# Substitutions in a minibinder against a bacterial thiamine-binding protein domain-containing protein

A tryptophan on a helix is the landmark of this site on the target, a bacterial thiamine-binding protein domain-containing protein. Beside that helix runs a β-strand, and a 93-residue minibinder is modelled against both. Nothing here has been tested at the bench: all structures and changes in binding are computed.

Target sequence: MKVIVDLCVVPIDVGVSVSKYVAECQKVLQDAGLEHQLHAYGTNIEGEWDDVFAAIKRCHERVHALGAPRITTTIKVGTRTDREQSMQDKIDSVTESRP

Starting binder: SDYFDVVTKALKDLLEQSKDPDATVTLELFADAEDIKPGDILARIRTEDGSSFPIVREAFGDAKNVYLVPYAQADGSVGAYLEDANGNRVYLN

The two are predicted to dock like this:
């Protein structure tokens, strides 16, 4: 099953900077060969379910290994079936709604 | 089963049973801690309508790693099952 996710990994009780944890997760995603894009509130990831969620699990392991004792993670998940399940408006939002 | 695998499998099953092609679900995971105790909420699955379904560590005799897991029923309601470390399930509804 192909998915698009918005991943937000929030390390807890780690002091004032989270940039090293975000950078480590970006390395995990790159090493997994996943299409991904960092944004202001997380990372967009696209791929097969098993590949995406194996990488997210590894992100948790890396963040814990960096010394974060607790993590709160939010994953917003949708299927990548916009061509097969899309109503005409969904397809149109890519082409027509952007004049 | 590893709790991450239990949680992500429950998420996948709910997403696959969705009838709305634009539907998304949100998974909130709480601490991947070794000190998970019975009654601890490990995760929440949230739907776009604001419904929230917890995945909970349960006590069940002397069994370890028993989880209470939500699932989507054919009539659109949400049931629950218990899953043990071997992947055996007991449906509660």
């Amino acid at each position: 099953m192909k998915v698009i996710v918005d991943l937000c990994v929030v390390p807890i009780d780690v002091g004032v900077s989270v940039s090293k944890y975000v950078a480590e997760c970006q390395k995990v995603l790159q090493d997994a060969g996943l299409e991904h894009q960092l944004h202001a509130y997380g990372t967009n990831i696209e791929g097969e379910w098993d590949d995406v969620f194996a990488a997210i699990k590894r992100c948790h392991e890396r963040v814990h290994a960096l010394g974060a004792p607790r993590i709160t993670t939010t994953i917003k998940v949708g299927t990548r079936t916009d061509r097969e399940q899309s109503m005409q408006d969904k397809i149109d939002s890519v082409t027509e709604s952007r004049p | 089963s590893d709790y991450f695998d239990v949680v992500t499998k429950a998420l996948k099953d709910l997403l696959e049973q969705s009838k709305d092609p634009d539907a998304t679900v949100t998974l909130e995971l709480f601490a991947d801690a070794e000190d998970i105790k019975p009654g601890d909420i490990l995760a929440r699955i949230r739907t776009e309508d604001g419904s929230s379904f917890p995945i909970v560590r349960e006590a069940f005799g002397d069994a370890k790693n028993v989880y209470l897991v939500p699932y989507a029923q054919a009539d659109g309601s949400v049931g629950a099952y218990l899953e043990d470390a071997n992947g055996n399930r007991v449906y509660l509804n």

In the starting model, the binder's first helix lays F4, T8, L11, K12 and L15 along the target helix bearing W49, F53, I56, K57 and H60, while binder D2 and D5 form salt bridges with target K57. The binder's first strand pairs with the target strand, with backbone hydrogen bonds from V25, L27, L29 and A31 to target V77, I75, T73 and I71, respectively. All substitutions are in the binder. Each variant is made from and compared with the parent, meaning the best design so far.

(1) T8->L with L15->P is expected to reduce affinity greatly. In the parent, T8 rests on target F53, and L15 lies against target W49, V77 and T79. The variant cannot be placed reliably, so its contacts are unknown. Proline lacks the amide hydrogen that a helix needs and plausibly distorts this one, although the larger residue at position 8 may also contribute.

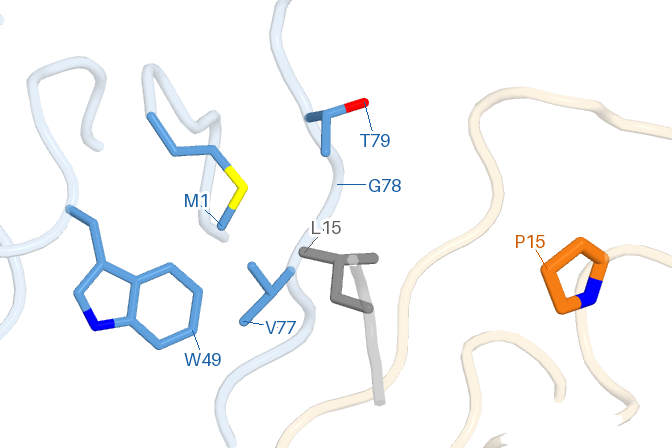
L15->P near target W49, V77 and T79, with the variant laid onto the parent's pose, the old side chain in gray, the new in orange and target residues in blue. Only one of the repeated predictions is pictured each time, with dashes for its possible hydrogen bonds; the text goes by what most predictions agree on, which may be fewer bonds.

(2) With L27->I and V56->F, computed binding goes down. I27 keeps the backbone hydrogen bond to target I75 but loses leucine's packing against it. Binder position 56, in the second helix, has no lasting target contact before or after. Either looser packing or crowding within the binder could be responsible, and a new salt bridge from binder D32 to target R70 does not compensate.

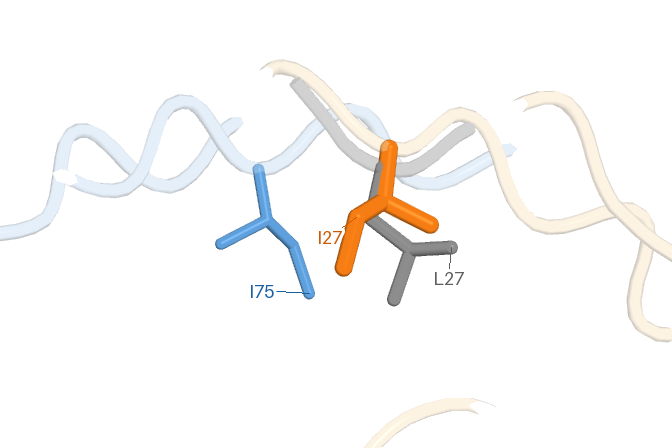
L27->I beside target I75.

(3) K12->M with D22->P leaves predicted affinity about the same, and the parent is kept. M12 still lies on target W49 but no longer meets target M1, and loop position 22 has no stable contact in either form. Methionine may stand in for the hydrocarbon stem of lysine against the indole ring.

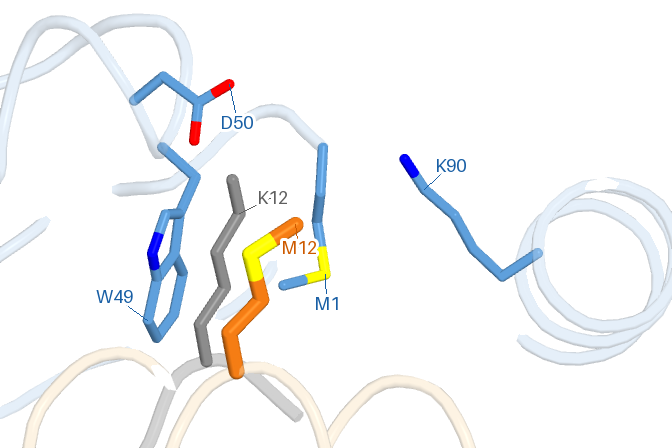
K12->M near target M1, W49 and D50, with the parent laid onto the variant's pose.

(4) The variant carrying F4->L and E16->W is a poorer predicted binder. F4, early in the first helix, spans target I56, K57 and H60, whereas leucine misses I56. At the far end of that helix, W16 touches target M1 just as glutamate does. The contacts point to loss of the phenyl ring as the likelier cause.

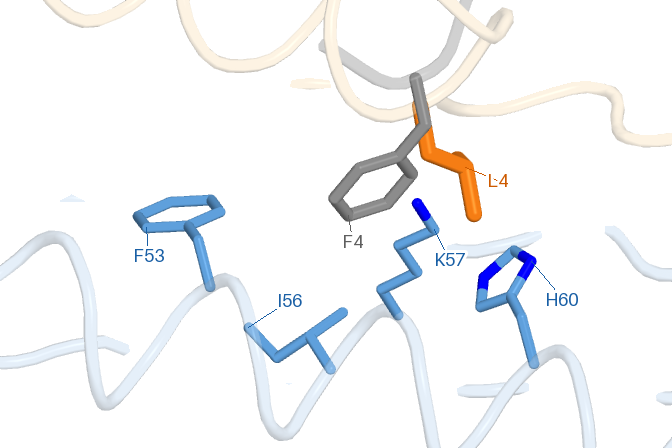
F4->L among target F53, I56, K57 and H60.

(5) P21->N together with A31->Q makes little difference to computed binding. In the loop, P21 only grazes target T79, while N21 hydrogen-bonds to target D82. In the strand, Q31 keeps its backbone bond to target I71 and adds packing and a hydrogen bond to target H60. These polar contacts may only repay the cost of displacing water. Neither substitution is retained.

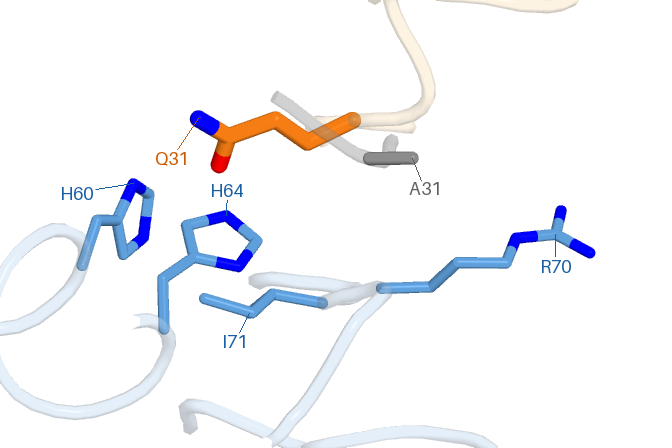
A31->Q near target H60, H64, R70 and I71.

(6) Given F4->E and K12->S, the binder is predicted to bind more weakly. E4 touches target K57 but gives up I56 and H60, and S12 keeps target W49 but not M1. The salt bridge from binder D5 to target K57 also disappears. An acid might seem suited to the neighbouring lysine, but it probably cannot replace the broad nonpolar surface of phenylalanine.

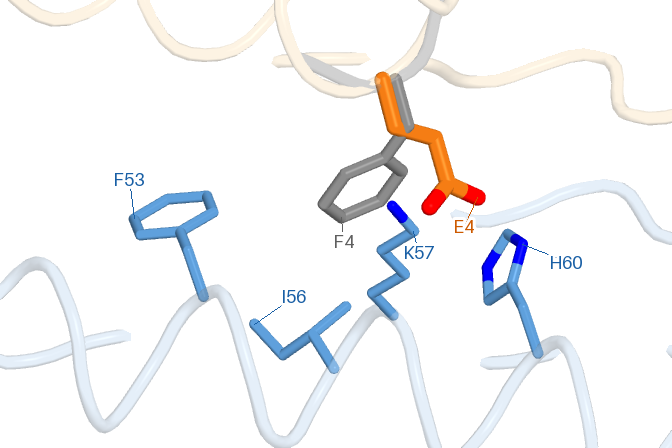
F4->E facing target F53, I56, K57 and H60.

(7) L11->E with P21->Q sends computed binding sharply down. The parent's L11 sits against target W49 and F53, whereas P21 merely brushes target T79. No dependable model of the new complex emerges. Burying a carboxylate against aromatic rings is costly, which makes position 11 the more probable source of the loss.

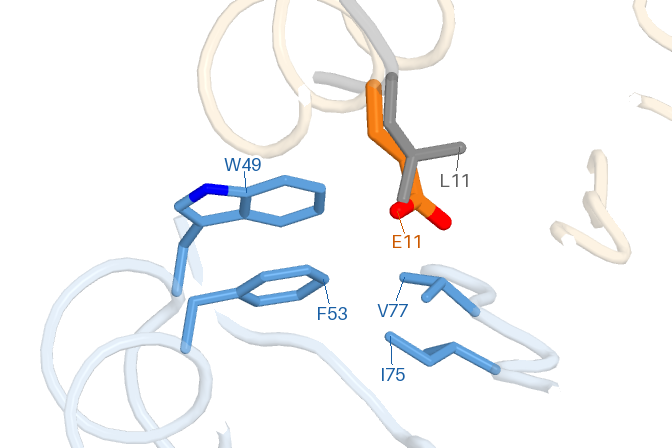
L11->E near target W49, F53, I75 and V77.

(8) The pair L27->Q and F30->I is expected to reduce affinity. Both lie in the first strand. Q27 holds the backbone bond to target I75 without packing on it, and I30 only skims target I71 and T72, where phenylalanine rests firmly on T72. Strand pairing thus seems to benefit from side-chain packing as well as hydrogen bonds.

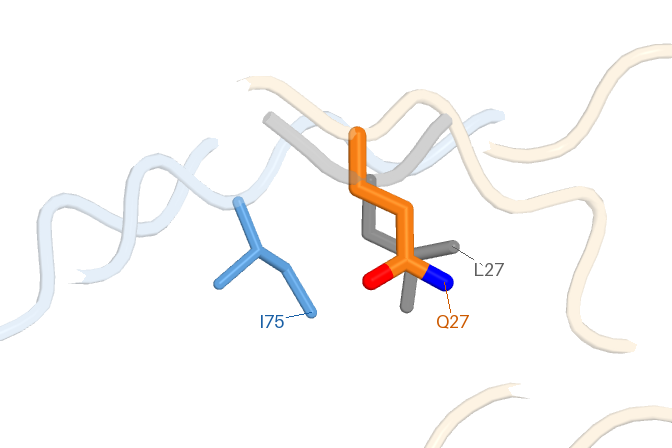
L27->Q beside target I75.

(9) Combining F4->I with L27->I gives a poorer predicted binder. I4 reaches target H60 but loses I56 and K57, while I27 preserves both bonding and packing with target I75. New salt bridges, from binder D22 to target R80 and binder D32 to target R70, do not offset the change. The missing ring at position 4 is again the most visible explanation.

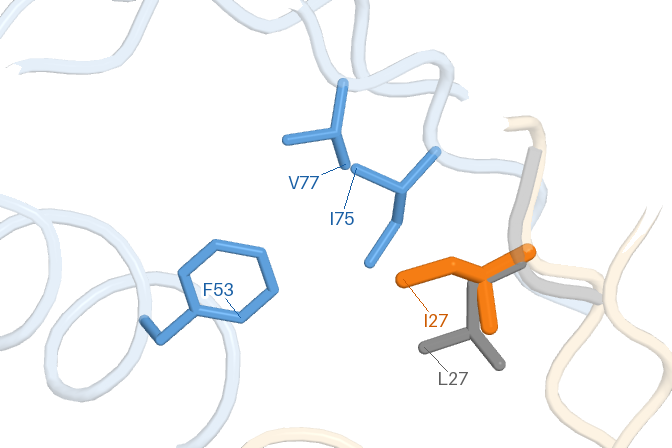
L27->I near target F53, I75 and V77.

(10) D22->E with V25->A is expected to enhance affinity, and this variant becomes the parent. E22 lightly touches target T79, where aspartate has no stable contact, and A25 keeps the backbone bond to target V77. Between them, binder A23 gains backbone hydrogen bonding to target T79, and farther along, binder D32 packs against target R70. The substitutions may let the loop settle and extend the strand pairing, though neither can be credited alone.

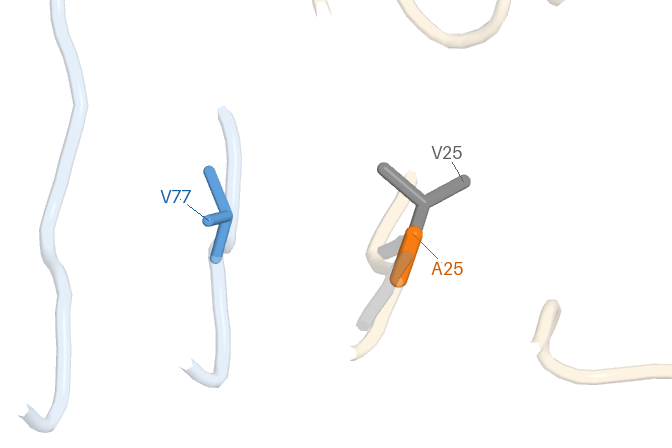
V25->A beside target V77.

(11) After A23->T and L27->W, computed binding goes down. W27 adds packing on target F53 to its contacts with target I75, and binder E22 gains salt bridges to target R80 and K90. However, T23 keeps only part of the hydrogen bonding to target T79, and binder L15 loses touch with that residue. The bulkier side chains may disturb the fit despite the added contacts.

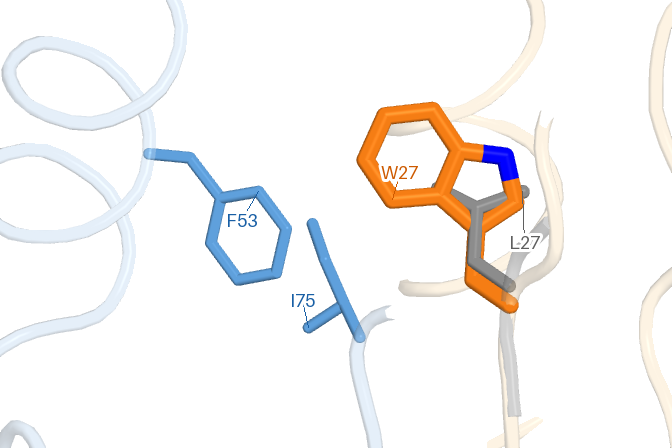
L27->W near target F53 and I75.

(12) The variant with A25->F and L27->I is expected to be a weaker binder. Backbone bonds to target V77 and I75 persist, but I27 lacks leucine's packing on I75, and the new ring at position 25 finds no steady packing partner on the target. The strand appears to gain bulk without gaining useful contact.

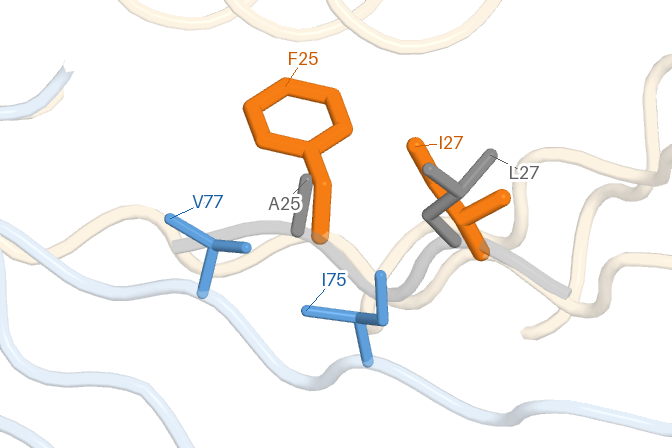
L27->I and A25->F alongside target I75 and V77.

(13) L27->I paired with A33->I is expected to reduce affinity. I27 matches leucine's contacts with target I75. A33, in the loop after the first strand, packs against target P69 and bonds to its backbone, and I33 does neither. This suggests that the end of the pairing suits a small residue better than a β-branched one.

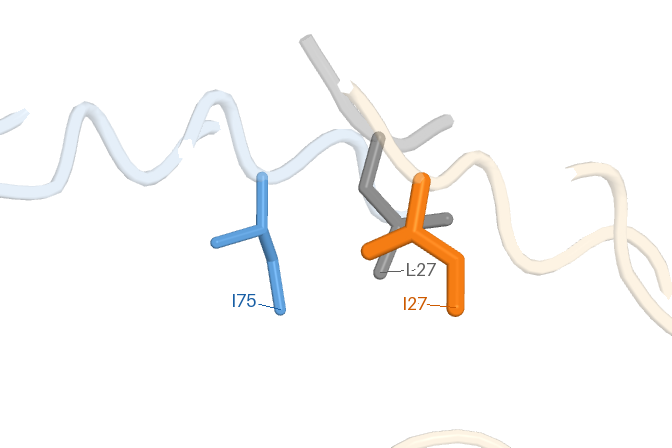
L27->I next to target I75.

(14) With E16->F and D32->Y, predicted affinity is essentially unchanged, so the parent stands. F16 meets target M1 and Y32 meets target R70, as the acids they replace do. Elsewhere, binder K12 leaves target M1, and some contact with target T79 is lost. These peripheral positions seem to tolerate aromatic rings without profiting from them.

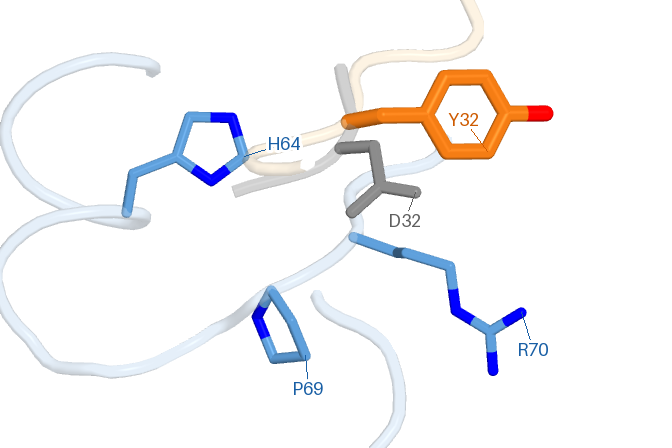
D32->Y near target H64, P69 and R70.

(15) A binder bearing K12->T and L15->M is predicted to bind more weakly. In this parent, K12 packs against target M1 and W49 and forms a salt bridge with target D50. Threonine retains only W49, to which it also hydrogen-bonds. M15 keeps target W49 and V77 but loses T79. Shorter reach at position 12 and greater flexibility at position 15 could each contribute.

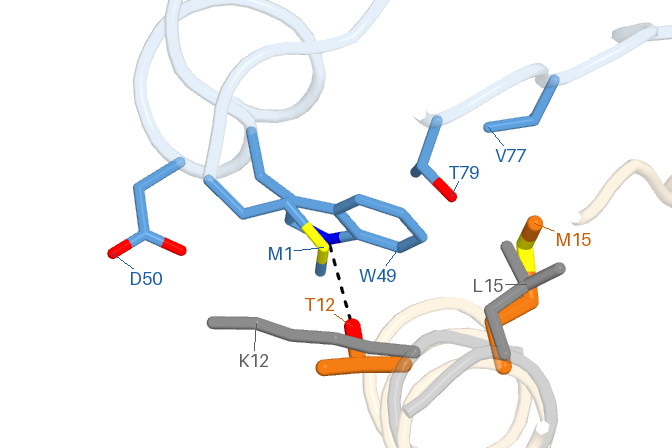
L15->M and K12->T among target M1, W49, D50, V77 and T79.

(16) With K9->D and A23->P, computed binding goes up, and both pass into the new parent. P23 preserves alanine's hydrogen bonding to target T79 and adds packing against it, although binder L11 loses target F53 and binder L15 loses target T79. Proline restricts the backbone and may hold this loop in its bound shape. Helix position 9 has no lasting target contact either way, but an indirect contribution cannot be excluded.

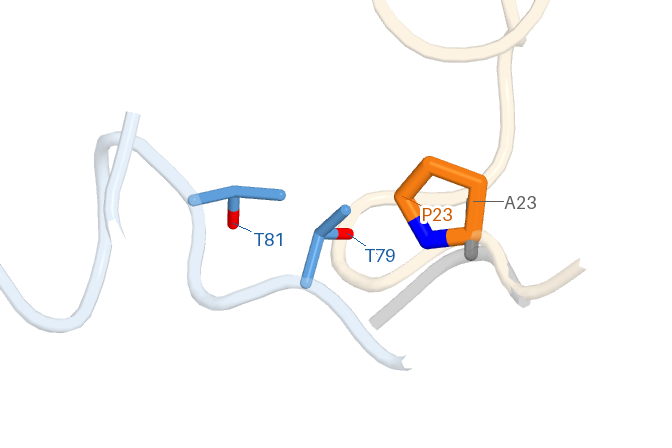
A23->P near target T79 and T81.

(17) L27->I with F30->N yields a poorer predicted binder. I27 maintains the backbone bond and packing with target I75. N30 makes only glancing contact with target I71 and T72, in place of the ring's packing on T72, and binder A33 loses target H64. As in variant 8, the decline accompanies removal of F30, suggesting that its broad face is useful.

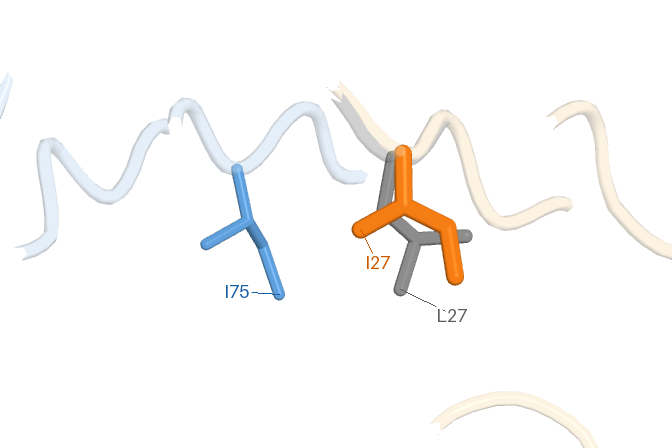
L27->I alongside target I75.

(18) L27->I with P70->L is predicted to bind more tightly and becomes the parent. I27 engages target I75 as leucine does, and binder position 70, in the third strand, has no steady target contact in either form. Binder D5, L15 and L29 gain packing on target K57, T79 and T73, respectively, while binder T24 and L29 lose target G78 and H60. These shifts do not clearly explain the gain. Since every other variant introducing I27 fares worse, removing a strand proline may help the binder's own fold, but this is not tested alone.

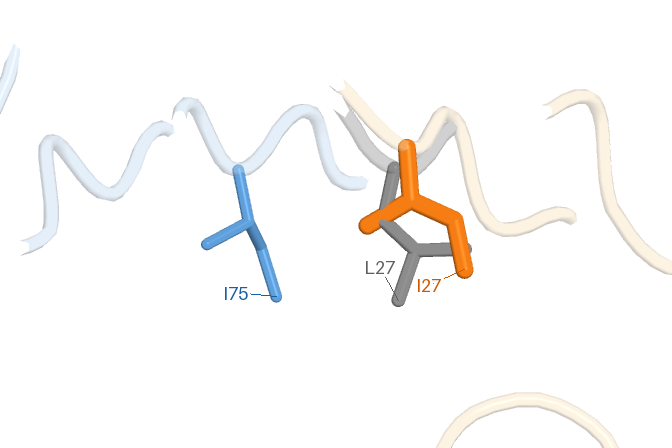
L27->I with target I75.

(19) A25->F with I27->N is expected to give a far weaker binder, and the parent is retained. F25 packs against target V77 but loses the backbone bond to it. N27 leaves target I75 altogether and only brushes target T73. Binder D2, P23 and F30 also lose interactions. Asparagine is polar and a poor strand former, and together with the bulk at position 25 it probably pulls the paired strands out of alignment.

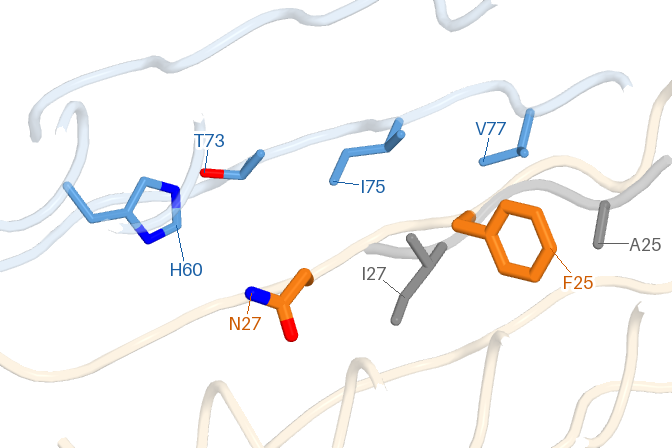
I27->N and A25->F near target H60, T73, I75 and V77, with the parent laid onto the variant's pose.

The best design overall is variant 18, which carries K9->D, D22->E, A23->P, V25->A, L27->I and P70->L. It is a far better predicted binder than the starting design, and its interface is modelled with confidence.

Final binder: SDYFDVVTDALKDLLEQSKDPEPTATIELFADAEDIKPGDILARIRTEDGSSFPIVREAFGDAKNVYLVLYAQADGSVGAYLEDANGNRVYLN

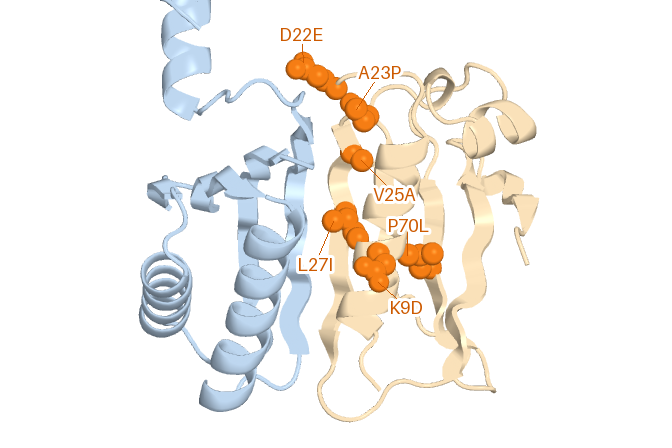
The final complex, with the target in pale blue, the binder in pale orange and side chains that differ from the start as orange spheres.

The predictions favor a binder that pairs a strand with target I71 to V77 and continues the backbone bonding at both ends, to target P69 and T79. Because substitutions come in pairs, preferences at single positions remain inferences. Along this binder segment, the favored pattern is proline at 23, small residues at 25 and 33, leucine or isoleucine at 27 against target I75, and phenylalanine at 30 over target T72.

On the binder's helix, the predictions favor an aromatic ring at 4 against target I56, K57 and H60, leucines at 11 and 15 around target W49, and a long side chain such as lysine or methionine at 12. The acids at 2 and 5 pair with target K57 but are never varied, while positions 16 and 32 appear tolerant. Extra salt bridges at the rim do not reliably improve computed binding. The changes the predictions disfavor are proline within the helix, a charge at 11, smaller residues at 4 or 30, bulk at 25 or 33, and a polar or very large side chain at 27.